Designing an antibody Fv against a cupin barrel protein

One loop proline stands out in this site, touched by side chains from both chains of the starting antibody Fv. It belongs to the target, a Cupin 2 conserved barrel domain-containing protein from Thermodesulfobacteriota.

Target sequence: MSEIKSVGTMQLIDNYDALKYYPTGVEGDLAPMLHGEHLSSHAMIIPPGFYPPHSHPMELLIICVKGSCDIFQGDGSVRGVMNPGSVALVPPNAEIGQEIHGPEPCQILVMVAPTVRTREEFVAMLDKASV

Starting Fv: VH: QVQLKESGPGLVQPSQTLSLTCTVSGFSLRNAHINWVRQATGRGLEWMGGVLFDGDTEYNSALKSRLTITRDTSKSQVFLKMHSLQSEDTATYYCARVIRYPEQDKSIMVAWGQGTTVTVSS VL: DIQMTQSPASLSASLGETVTIECRASEDISNLLAWYQQKPGKSPQLLIYNAKKLKTGVPSRFSGSGSGTQYSLKINSLQSEDVASYFCQHSIKLPWTFGGGTKLELK

Folding the sequences together gives this model.
């Protein structure tokens, strides 16, 4: 419950792996992290599979921390591979598809700009969907 | 790797109840929507129904009165039961993993099982 | 229910030819259309989604086109491995319905 510490005016999560992960019904499990005035963030664990391209009105910065993930647009001819340490910037409204060949899931951290909801709102959305 | 595999009785008699199992691996049912689709020999495909990641179900209205789809997430299994079988229910039955983004209400069947053939002999 | 009318029902063509398969919806489906390929003795596999987007690994000789109620699948430079049945499917609203299929054979 107290997953987020205050450090003066700053916020700290000790380990994103220890957060509560919620099923999304699409791209695996998601843990909300920190939601500030201009930026928000979450962690994801994405199982093997094909995930068709989709887009967001927000800008995304994606960091791969475990496993491997292909990212692509359109028919997959525009394609890159994310390994641990890879970083991708997804502009607003750009399509991103993902393919995880496995057998291991891909783990990513996602930073989102601008902030579009509070952490509490996001948790409520995820918790309601995971009934 | 993502796999789905159907199993069932093969041959059933009219008026009996069909029971099919779809066993999945490589992903969790708590994160997946699963459709059932059937194909009569040499014919088109018919969406029968599905179970969503949260356990809610959707049915083809033409089959709803005799069709029940359930799941056991701990066993990685989805079940289809259809009673009052007739000869026109002879088909190959498939389960398929569906990707649906929340804001699009779409059903893209991205991975299919091998299918199991069911013959309803009179 | 949205009815999907697919034509032709069967088609014979030679290697290297270009073939086109048509799919018509009874109402606007706003590009929410998938194409599936089913090779003999196999289950269907996703080929194209959102009318025009190839699933990863699908050869570029396949293309989808159309809008509204009228859609097409095109195969340029037909290869022997393209012998299959092809099905369109809309995903705009329940129930999800398929076209009747097109069986493609080599001459």
């Amino acid at each position: 419950m107290s997953e987020i510490k205050s450090v003066g005016t700053m916020q700290l999560i000790d380990n994103y792996d220890a957060l509560k992960y919620y099923p999304t019904g699409v791209e695996g499990d998601l843990a909300p992290m920190l939601h500030g005035e201009h930026l928000s963030s979450h962690a994801m664990i994405i199982p093997p599979g094909f995930y068709p391209p989709h887009s967001h009105p927000m800008e995304l910065l994606i960091i791969c921390v475990k496993g491997s993930c292909d990212i692509f647009q359109g028919d997959g001819s525009v394609r890159g591979v994310m390994n641990p340490g890879s970083v991708a910037l997804v502009p607003p409204n750009a399509e991103i598809g993902q393919e995880i060949h496995g057998p291991e899931p891909c783990q990513i951290l996602v930073m989102v700009a601008p902030t579009v909801r509070t952490r509490e709102e996001f948790v409520a959305m995820l918790d309601k969907a995971s009934v | 790797q993502v796999q789905l595999k159907e199993s069932g009785p093969g041959l059933v008699q009219p008026s009996q109840t069909l029971s099919l199992t779809c066993t999945v691996s490589g992903f969790s049912l708590r994160n997946a929507h699963i459709n059932w689709v059937r194909q009569a020999t040499g014919r088109g495909l018919e969406w029968m129904g599905g179970v969503l990641f949260d356990g809610d179900t959707e049915y083809n209205s033409a089959l709803k009165s005799r069709l029940t789809i359930t799941r056991d997430t701990s066993k990685s299994q989805v079940f289809l039961k259809m009673h009052s079988l007739q000869s026109e229910d002879t088909a190959t039955y498939y389960c398929a993993r569906v990707i649906r983004y929340p804001e699009q209400d779409k059903s893209i069947m991205v991975a299919w099982g091998q299918g199991t053939t069911v013959t309803v002999s009179s | 229910d949205i009815q999907m009318t697919q034509s032709p029902a069967s088609l014979s063509a030679s290697l290297g030819e270009t073939v086109t398969i048509e799919c018509r919806a009874s109402e606007d489906i706003s590009n929410l259309l998938a194409w599936y390929q089913q090779k003999p003795g196999k289950s269907p596999q996703l080929l194209i989604y959102n009318a025009k987007k190839l699933k990863t690994g699908v050869p570029s000789r396949f293309s989808g086109s159309g809008s509204g109620t009228q859609y097409s699948l095109k195969i340029n430079s037909l290869q022997s491995e393209d012998v299959a049945s092809y099905f369109c499917q809309h995903s705009i609203k329940l129930p999800w319905t398929f076209g009747g299929g097109t069986k493609l054979e080599l001459k």

That proline is target Pro52, which follows the aromatic Phe50 and Tyr51. The Fv also meets a target loop running from Pro23 to Gly28. Binder residues are marked VH or VL and numbered sequentially along each chain. All structures are predicted, and each outcome comes from comparing computed interfaces rather than from measurement. Every mutant is built on the best design so far, called the template.

Q: VH Asp54, in CDR-H2, grazes target Ala129 and Val131. What does asparagine in its place do?

A: The mutant is predicted to bind more tightly and becomes the template. VH Asn54 rests against target Val131, perhaps because a neutral amide suits this hydrophobic end of the chain better than a negative charge does.

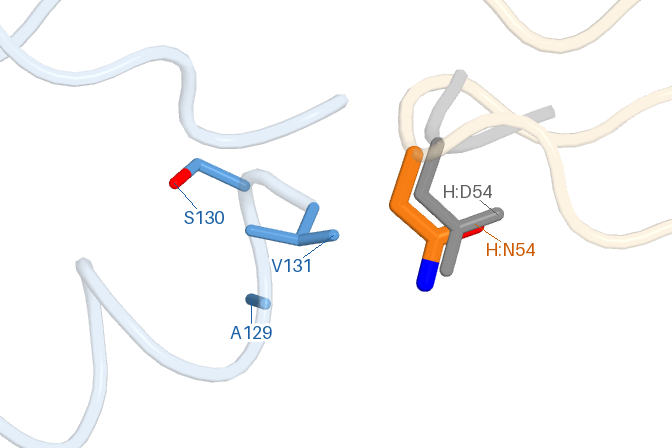
Asparagine (orange) in place of VH Asp54 (gray), with target Ala129, Ser130 and Val131 (blue). In every panel, a dashed line is a polar contact in that particular model; a bond that most other predictions lack is treated as absent in the text.

Q: What about tryptophan in place of VH Asn54, which lies against target Val131?

A: This is expected to hurt greatly, so asparagine stays. The tryptophan only brushes target Ala129 and Val131, suggesting that its bulk finds no useful fit.

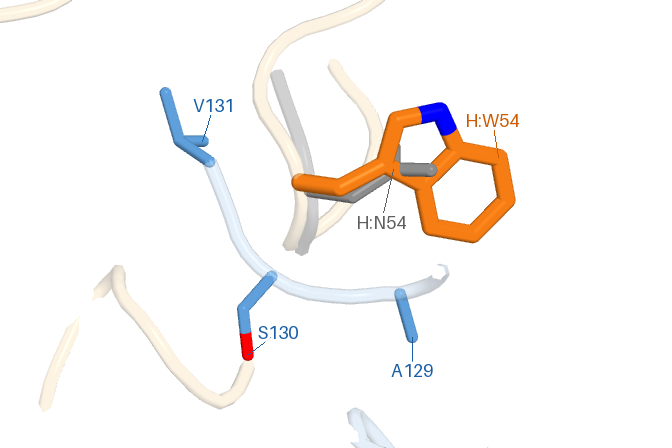
Tryptophan in place of VH Asn54, near target Ala129, Ser130 and Val131.

Q: VH Tyr101, in CDR-H3, contacts target Val26, Pro52 and His54 and hydrogen-bonds to Glu27. How does threonine fare in its place?

A: It underperforms in silico and is dropped. Of those partners, threonine keeps only Pro52. Elsewhere VH Ile108 loses that proline, while VH Phe53 and Asn54 pick up target Ser130. A short side chain probably cannot bridge the two target loops.

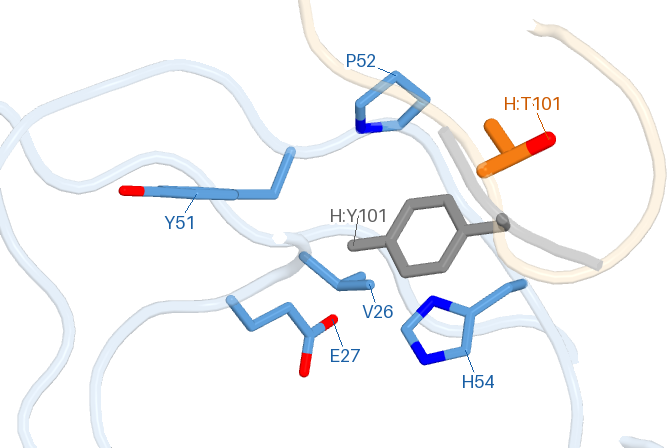
Threonine in place of VH Tyr101, with target Val26, Glu27, Pro52 and His54.

Q: VH Ile99, also in CDR-H3, sits on target Tyr51 and Pro52. What follows from threonine in its place, together with serine in place of the loop-bridging VH Tyr101?

A: The pair is predicted to impair binding severely, and the template stands. No reliable bound arrangement emerges. Both substitutions remove nonpolar surface near target Pro52, a plausible cause, though their shares cannot be separated.

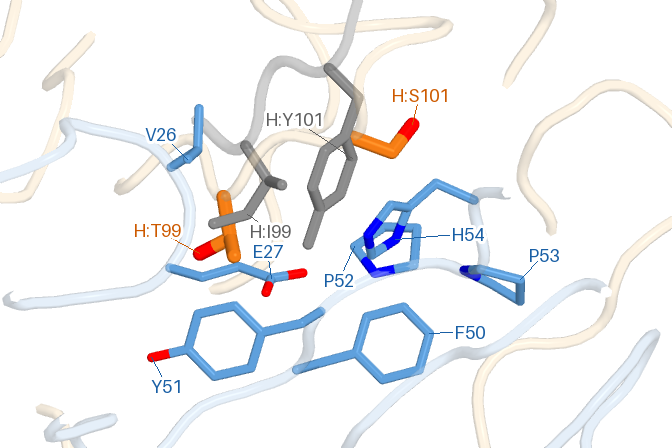
Threonine and serine in place of VH Ile99 and Tyr101, with target Val26, Tyr51, Pro52 and His54.

Q: VH His33, in CDR-H1, hydrogen-bonds to the backbone of target Gly25, while VH Phe53, in CDR-H2, covers target Pro23, Thr24, Gly25 and Ala129. What if asparagine takes the place of each?

A: Together they are predicted to strengthen binding, and both enter the template. VH Asn33 makes no lasting contact, but VH Asn53 touches target Gly25 and bonds to its backbone. VH Gln3, Asn31 and Arg97 gain hydrogen bonds to the target backbone at Pro48, Gly28 and Val26, respectively. Meanwhile VH Val2 and Arg97 let go of target Pro48, and VH Arg30 loses a salt bridge to target Asp29. The smaller side chains may let VH settle differently against the loop.

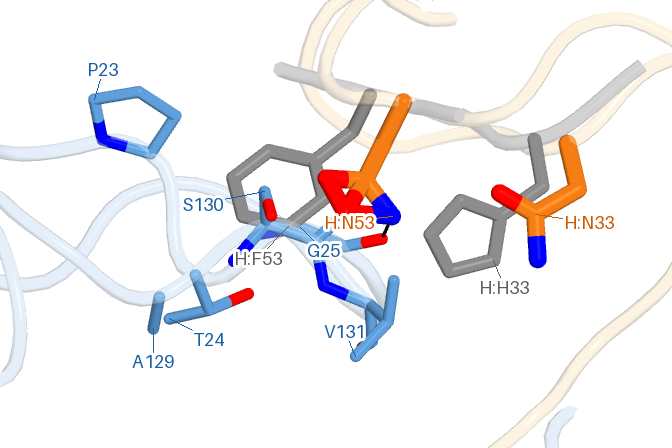
Asparagines in place of VH His33 and Phe53, with target Pro23, Thr24, Gly25 and Ala129.

Q: VH Glu103, in CDR-H3, has no stable contact with the target. What happens with isoleucine in its place?

A: The mutant is predicted to bind more weakly, so glutamate remains. Isoleucine finds no steady partner either, and the contacts do not explain the result.

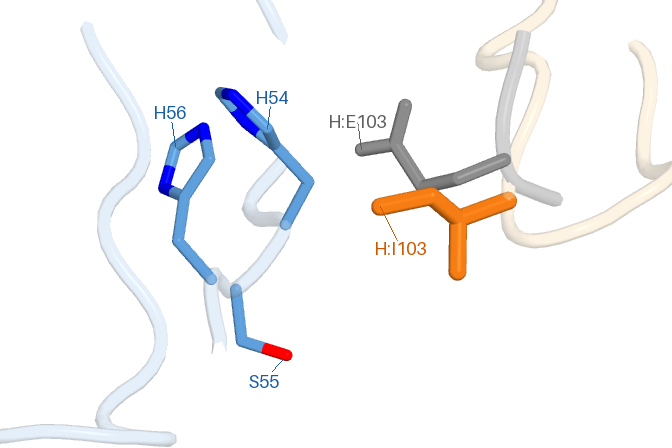
Isoleucine in place of VH Glu103, with target His54, Ser55 and His56.

Q: VH Pro102 touches target Val26, the framework residue VL Tyr49 lies on target Phe50, Pro52 and Pro53, and VL Leu54 skims target Asp75. What comes of methionine in place of that tyrosine and asparagine in place of the other two?

A: The trio is predicted to weaken binding sharply and is discarded. Its position on the target is uncertain. Lost aromatic packing or a looser CDR-H3 could be responsible, but no single substitution can be blamed.

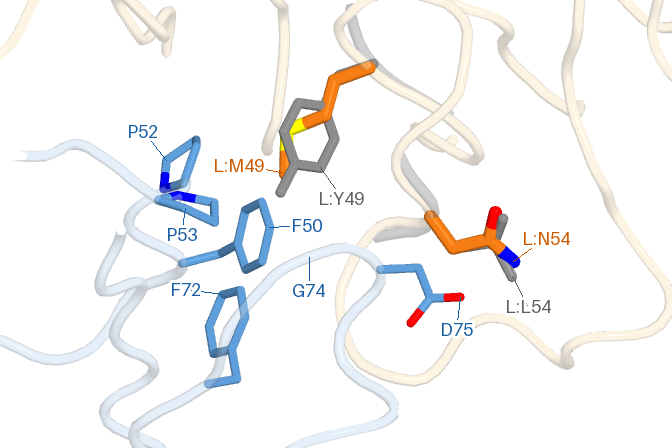
Methionine and asparagine in place of VL Tyr49 and Leu54, overlaid on the template's pose, with target Phe50, Pro52, Pro53 and Asp75.

Q: VL Lys53, in CDR-L2, forms a salt bridge with target Glu95. What does serine do in its place?

A: Predicted binding is essentially unchanged, and the template stays. Serine gives up the bridge and only brushes target Gly74 and Asp75. The charge pair apparently adds little, as is common on surfaces exposed to water.

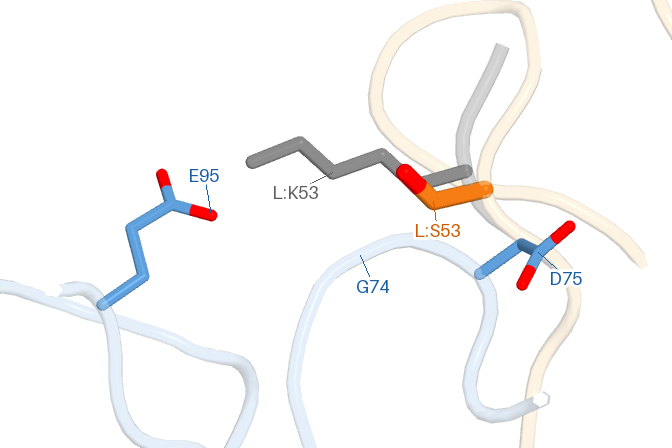
Serine in place of VL Lys53, with target Gly74, Asp75 and Glu95.

Q: VH Phe27 touches target Pro47, and VH Asn53 bonds to target Gly25. VH Tyr101 now contacts target Val26, Glu27, Pro52 and His54, with a hydrogen bond to the Pro52 backbone. What of methionine, glutamine and phenylalanine in their respective places?

A: This mutant underperforms badly in silico and is set aside. All three positions keep their packing partners, but both hydrogen bonds disappear. So do those from VH Gln3 and Asn31 to target Pro48 and Gly28, and the contact of VH Ile99 with target Val26. These losses probably outweigh a new bond from VH Gln104 to the backbone of target Ser55.

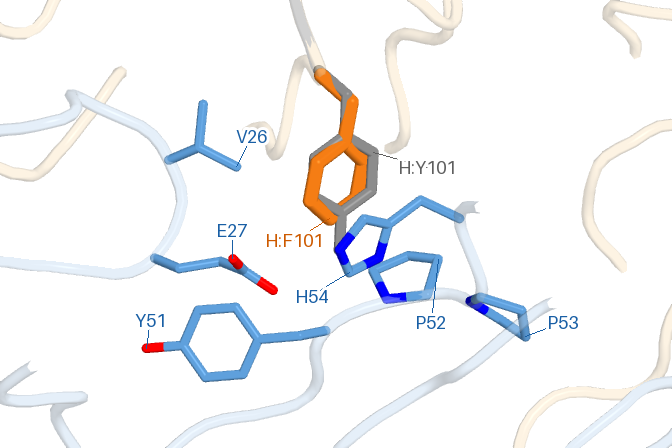
Phenylalanine in place of VH Tyr101, with target Val26, Glu27, Pro52 and His54.

Q: VL Thr56, in CDR-L2, meets target Phe50, Phe72 and Arg79 and hydrogen-bonds to Glu99. How does lysine fare in its place, with arginine in place of the bridging VH Tyr101?

A: Much weaker binding is predicted, and neither is kept. The model gives no dependable placement. Long, charged side chains may fit these largely nonpolar patches poorly, though either substitution could dominate.

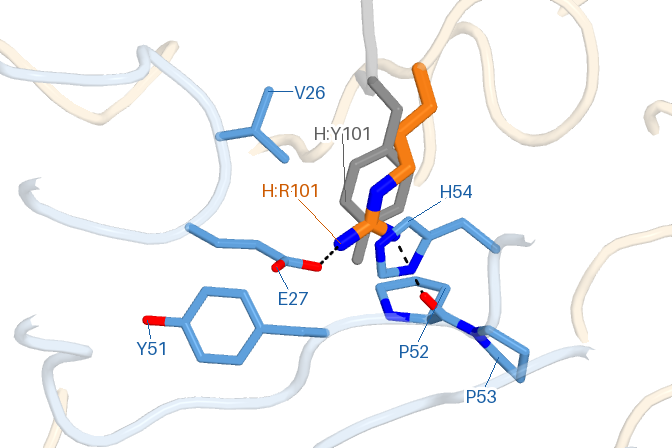
Arginine in place of VH Tyr101, with target Val26, Glu27, Pro52 and His54.

Q: VH Ile99 now touches target Val26, Tyr51 and Pro52, sharing the valine and proline with VH Tyr101. What about glutamate in place of the isoleucine and tryptophan in place of VH Tyr101?

A: They are expected to hurt greatly, leaving the template as it is. No clear binding mode is found. Burying a charge, crowding the site with a larger ring, or both might explain this.

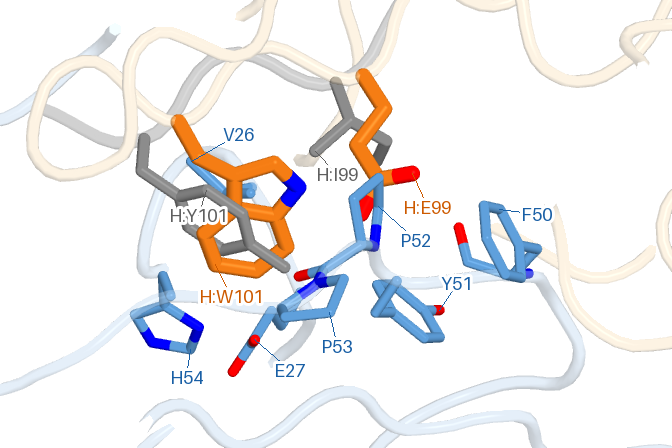
Glutamate and tryptophan in place of VH Ile99 and Tyr101, overlaid on the template's pose, with target Val26, Tyr51 and Pro52.

Q: VH Arg100, in CDR-H3, just reaches target Val26. What if leucine takes its place, with methionine in place of VH Tyr101 between the target loops?

A: The combination is predicted to impair binding heavily and is not carried forward. Its contacts cannot be assigned with confidence. Losing the tyrosine's ring and hydroxyl is a likely cause, although leucine may contribute.

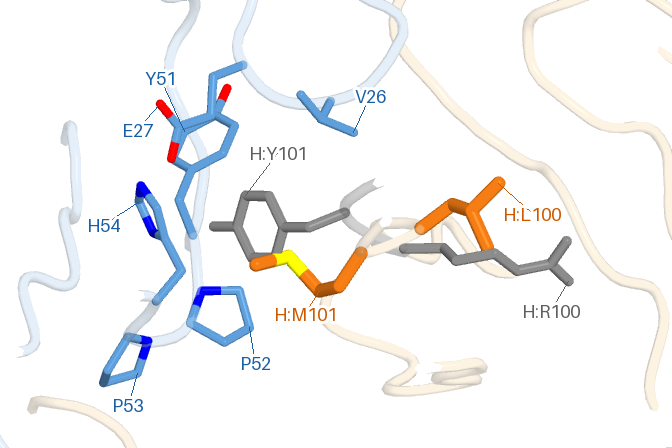
Leucine and methionine in place of VH Arg100 and Tyr101, with target Val26, Glu27, Pro52 and His54.

Q: VH Leu52, in CDR-H2, has no steady target partner, VH Arg100 grazes target Val26, and VL Lys53 pairs with target Glu95. What do aspartate, lysine and serine do in their respective places?

A: They are predicted to improve binding, and all three join the template. VH Asp52 makes no lasting contact, VH Lys100 still grazes target Val26, and VL Ser53 skims target Gly74 and Asp75. VH Asn53 loses its hydrogen bond to target Gly25. These contacts leave the gain unexplained, though serine's lack of effect alone points to the VH substitutions or the combination.

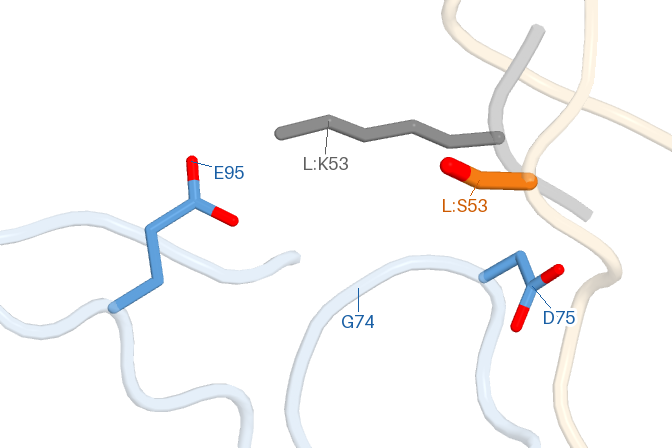
Serine in place of VL Lys53, beside target Gly74, Asp75 and Glu95.

Q: VL Tyr49 still lies across target Phe50, Pro52 and Pro53. What is the effect of glutamate in its place?

A: The mutant is predicted to bind far more weakly, so tyrosine stays. No convincing complex forms in the model, probably because a carboxylate is a poor partner for three nonpolar rings.

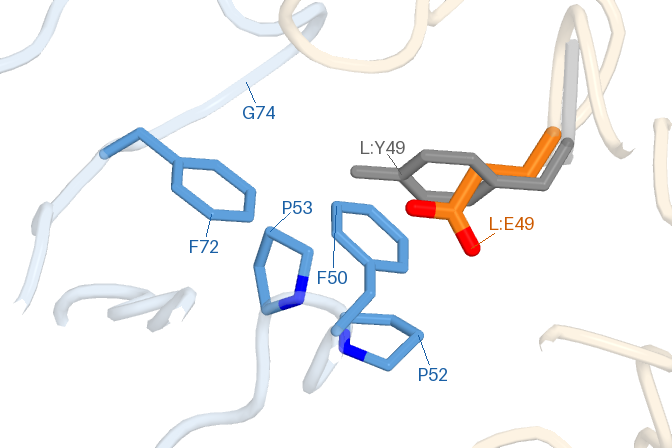
Glutamate in place of VL Tyr49, overlaid on the template's pose, with target Phe50, Pro52 and Pro53.

Q: How does arginine fare in place of VL Tyr49, against those same target rings?

A: It too is expected to hurt greatly and is dropped, again without a trustworthy placement. Since both charges fare badly, the patch likely favors a neutral aromatic face.

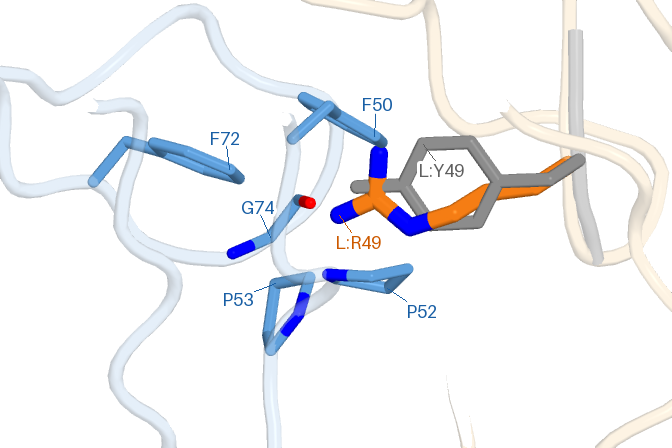
Arginine in place of VL Tyr49, overlaid on the template's pose, with target Phe50, Pro52 and Pro53.

The best design carries VH Asn33, Asp52, Asn53, Asn54 and Lys100, with VL Ser53. It far outperforms the starting Fv in silico, and its interface is modelled with confidence.

Final Fv: VH: QVQLKESGPGLVQPSQTLSLTCTVSGFSLRNANINWVRQATGRGLEWMGGVDNNGDTEYNSALKSRLTITRDTSKSQVFLKMHSLQSEDTATYYCARVIKYPEQDKSIMVAWGQGTTVTVSS VL: DIQMTQSPASLSASLGETVTIECRASEDISNLLAWYQQKPGKSPQLLIYNAKSLKTGVPSRFSGSGSGTQYSLKINSLQSEDVASYFCQHSIKLPWTFGGGTKLELK

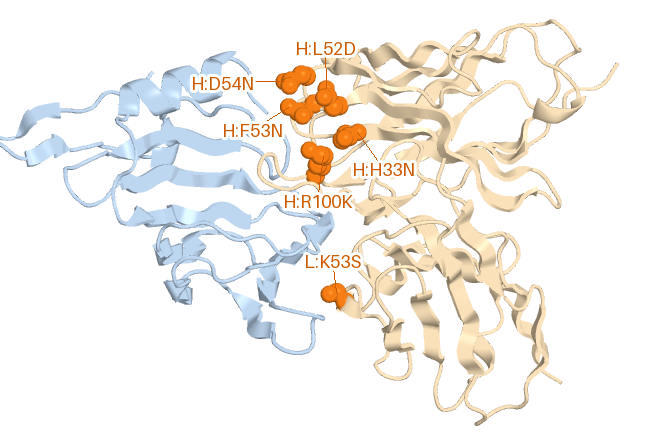
The final complex, with the target pale blue, the Fv pale orange and side chains that differ from the start as orange spheres.

The predictions favor aromatic and nonpolar cover for the target stretch from Phe50 to Pro53. That means tyrosine at VL 49 and at VH 101, where the ring spans two loops and the hydroxyl can bond to backbone. VH Ile99, Ile108 and Val110 and VL Thr56 pack around them, though none was tested alone. Along the target loop from Pro23 to Gly28, small polar side chains appear to suit: VH Asn31 supplies backbone hydrogen bonds, and asparagines at VH 33 and 53 are favored as a pair. VH 54 does best with a compact, neutral amide, while the salt bridge from VL 53 looks dispensable.

The predictions argue against tryptophan at VH 54, isoleucine at VH 103, either charge at VL 49, and giving up VH Tyr101, since every mutant lacking it underperforms.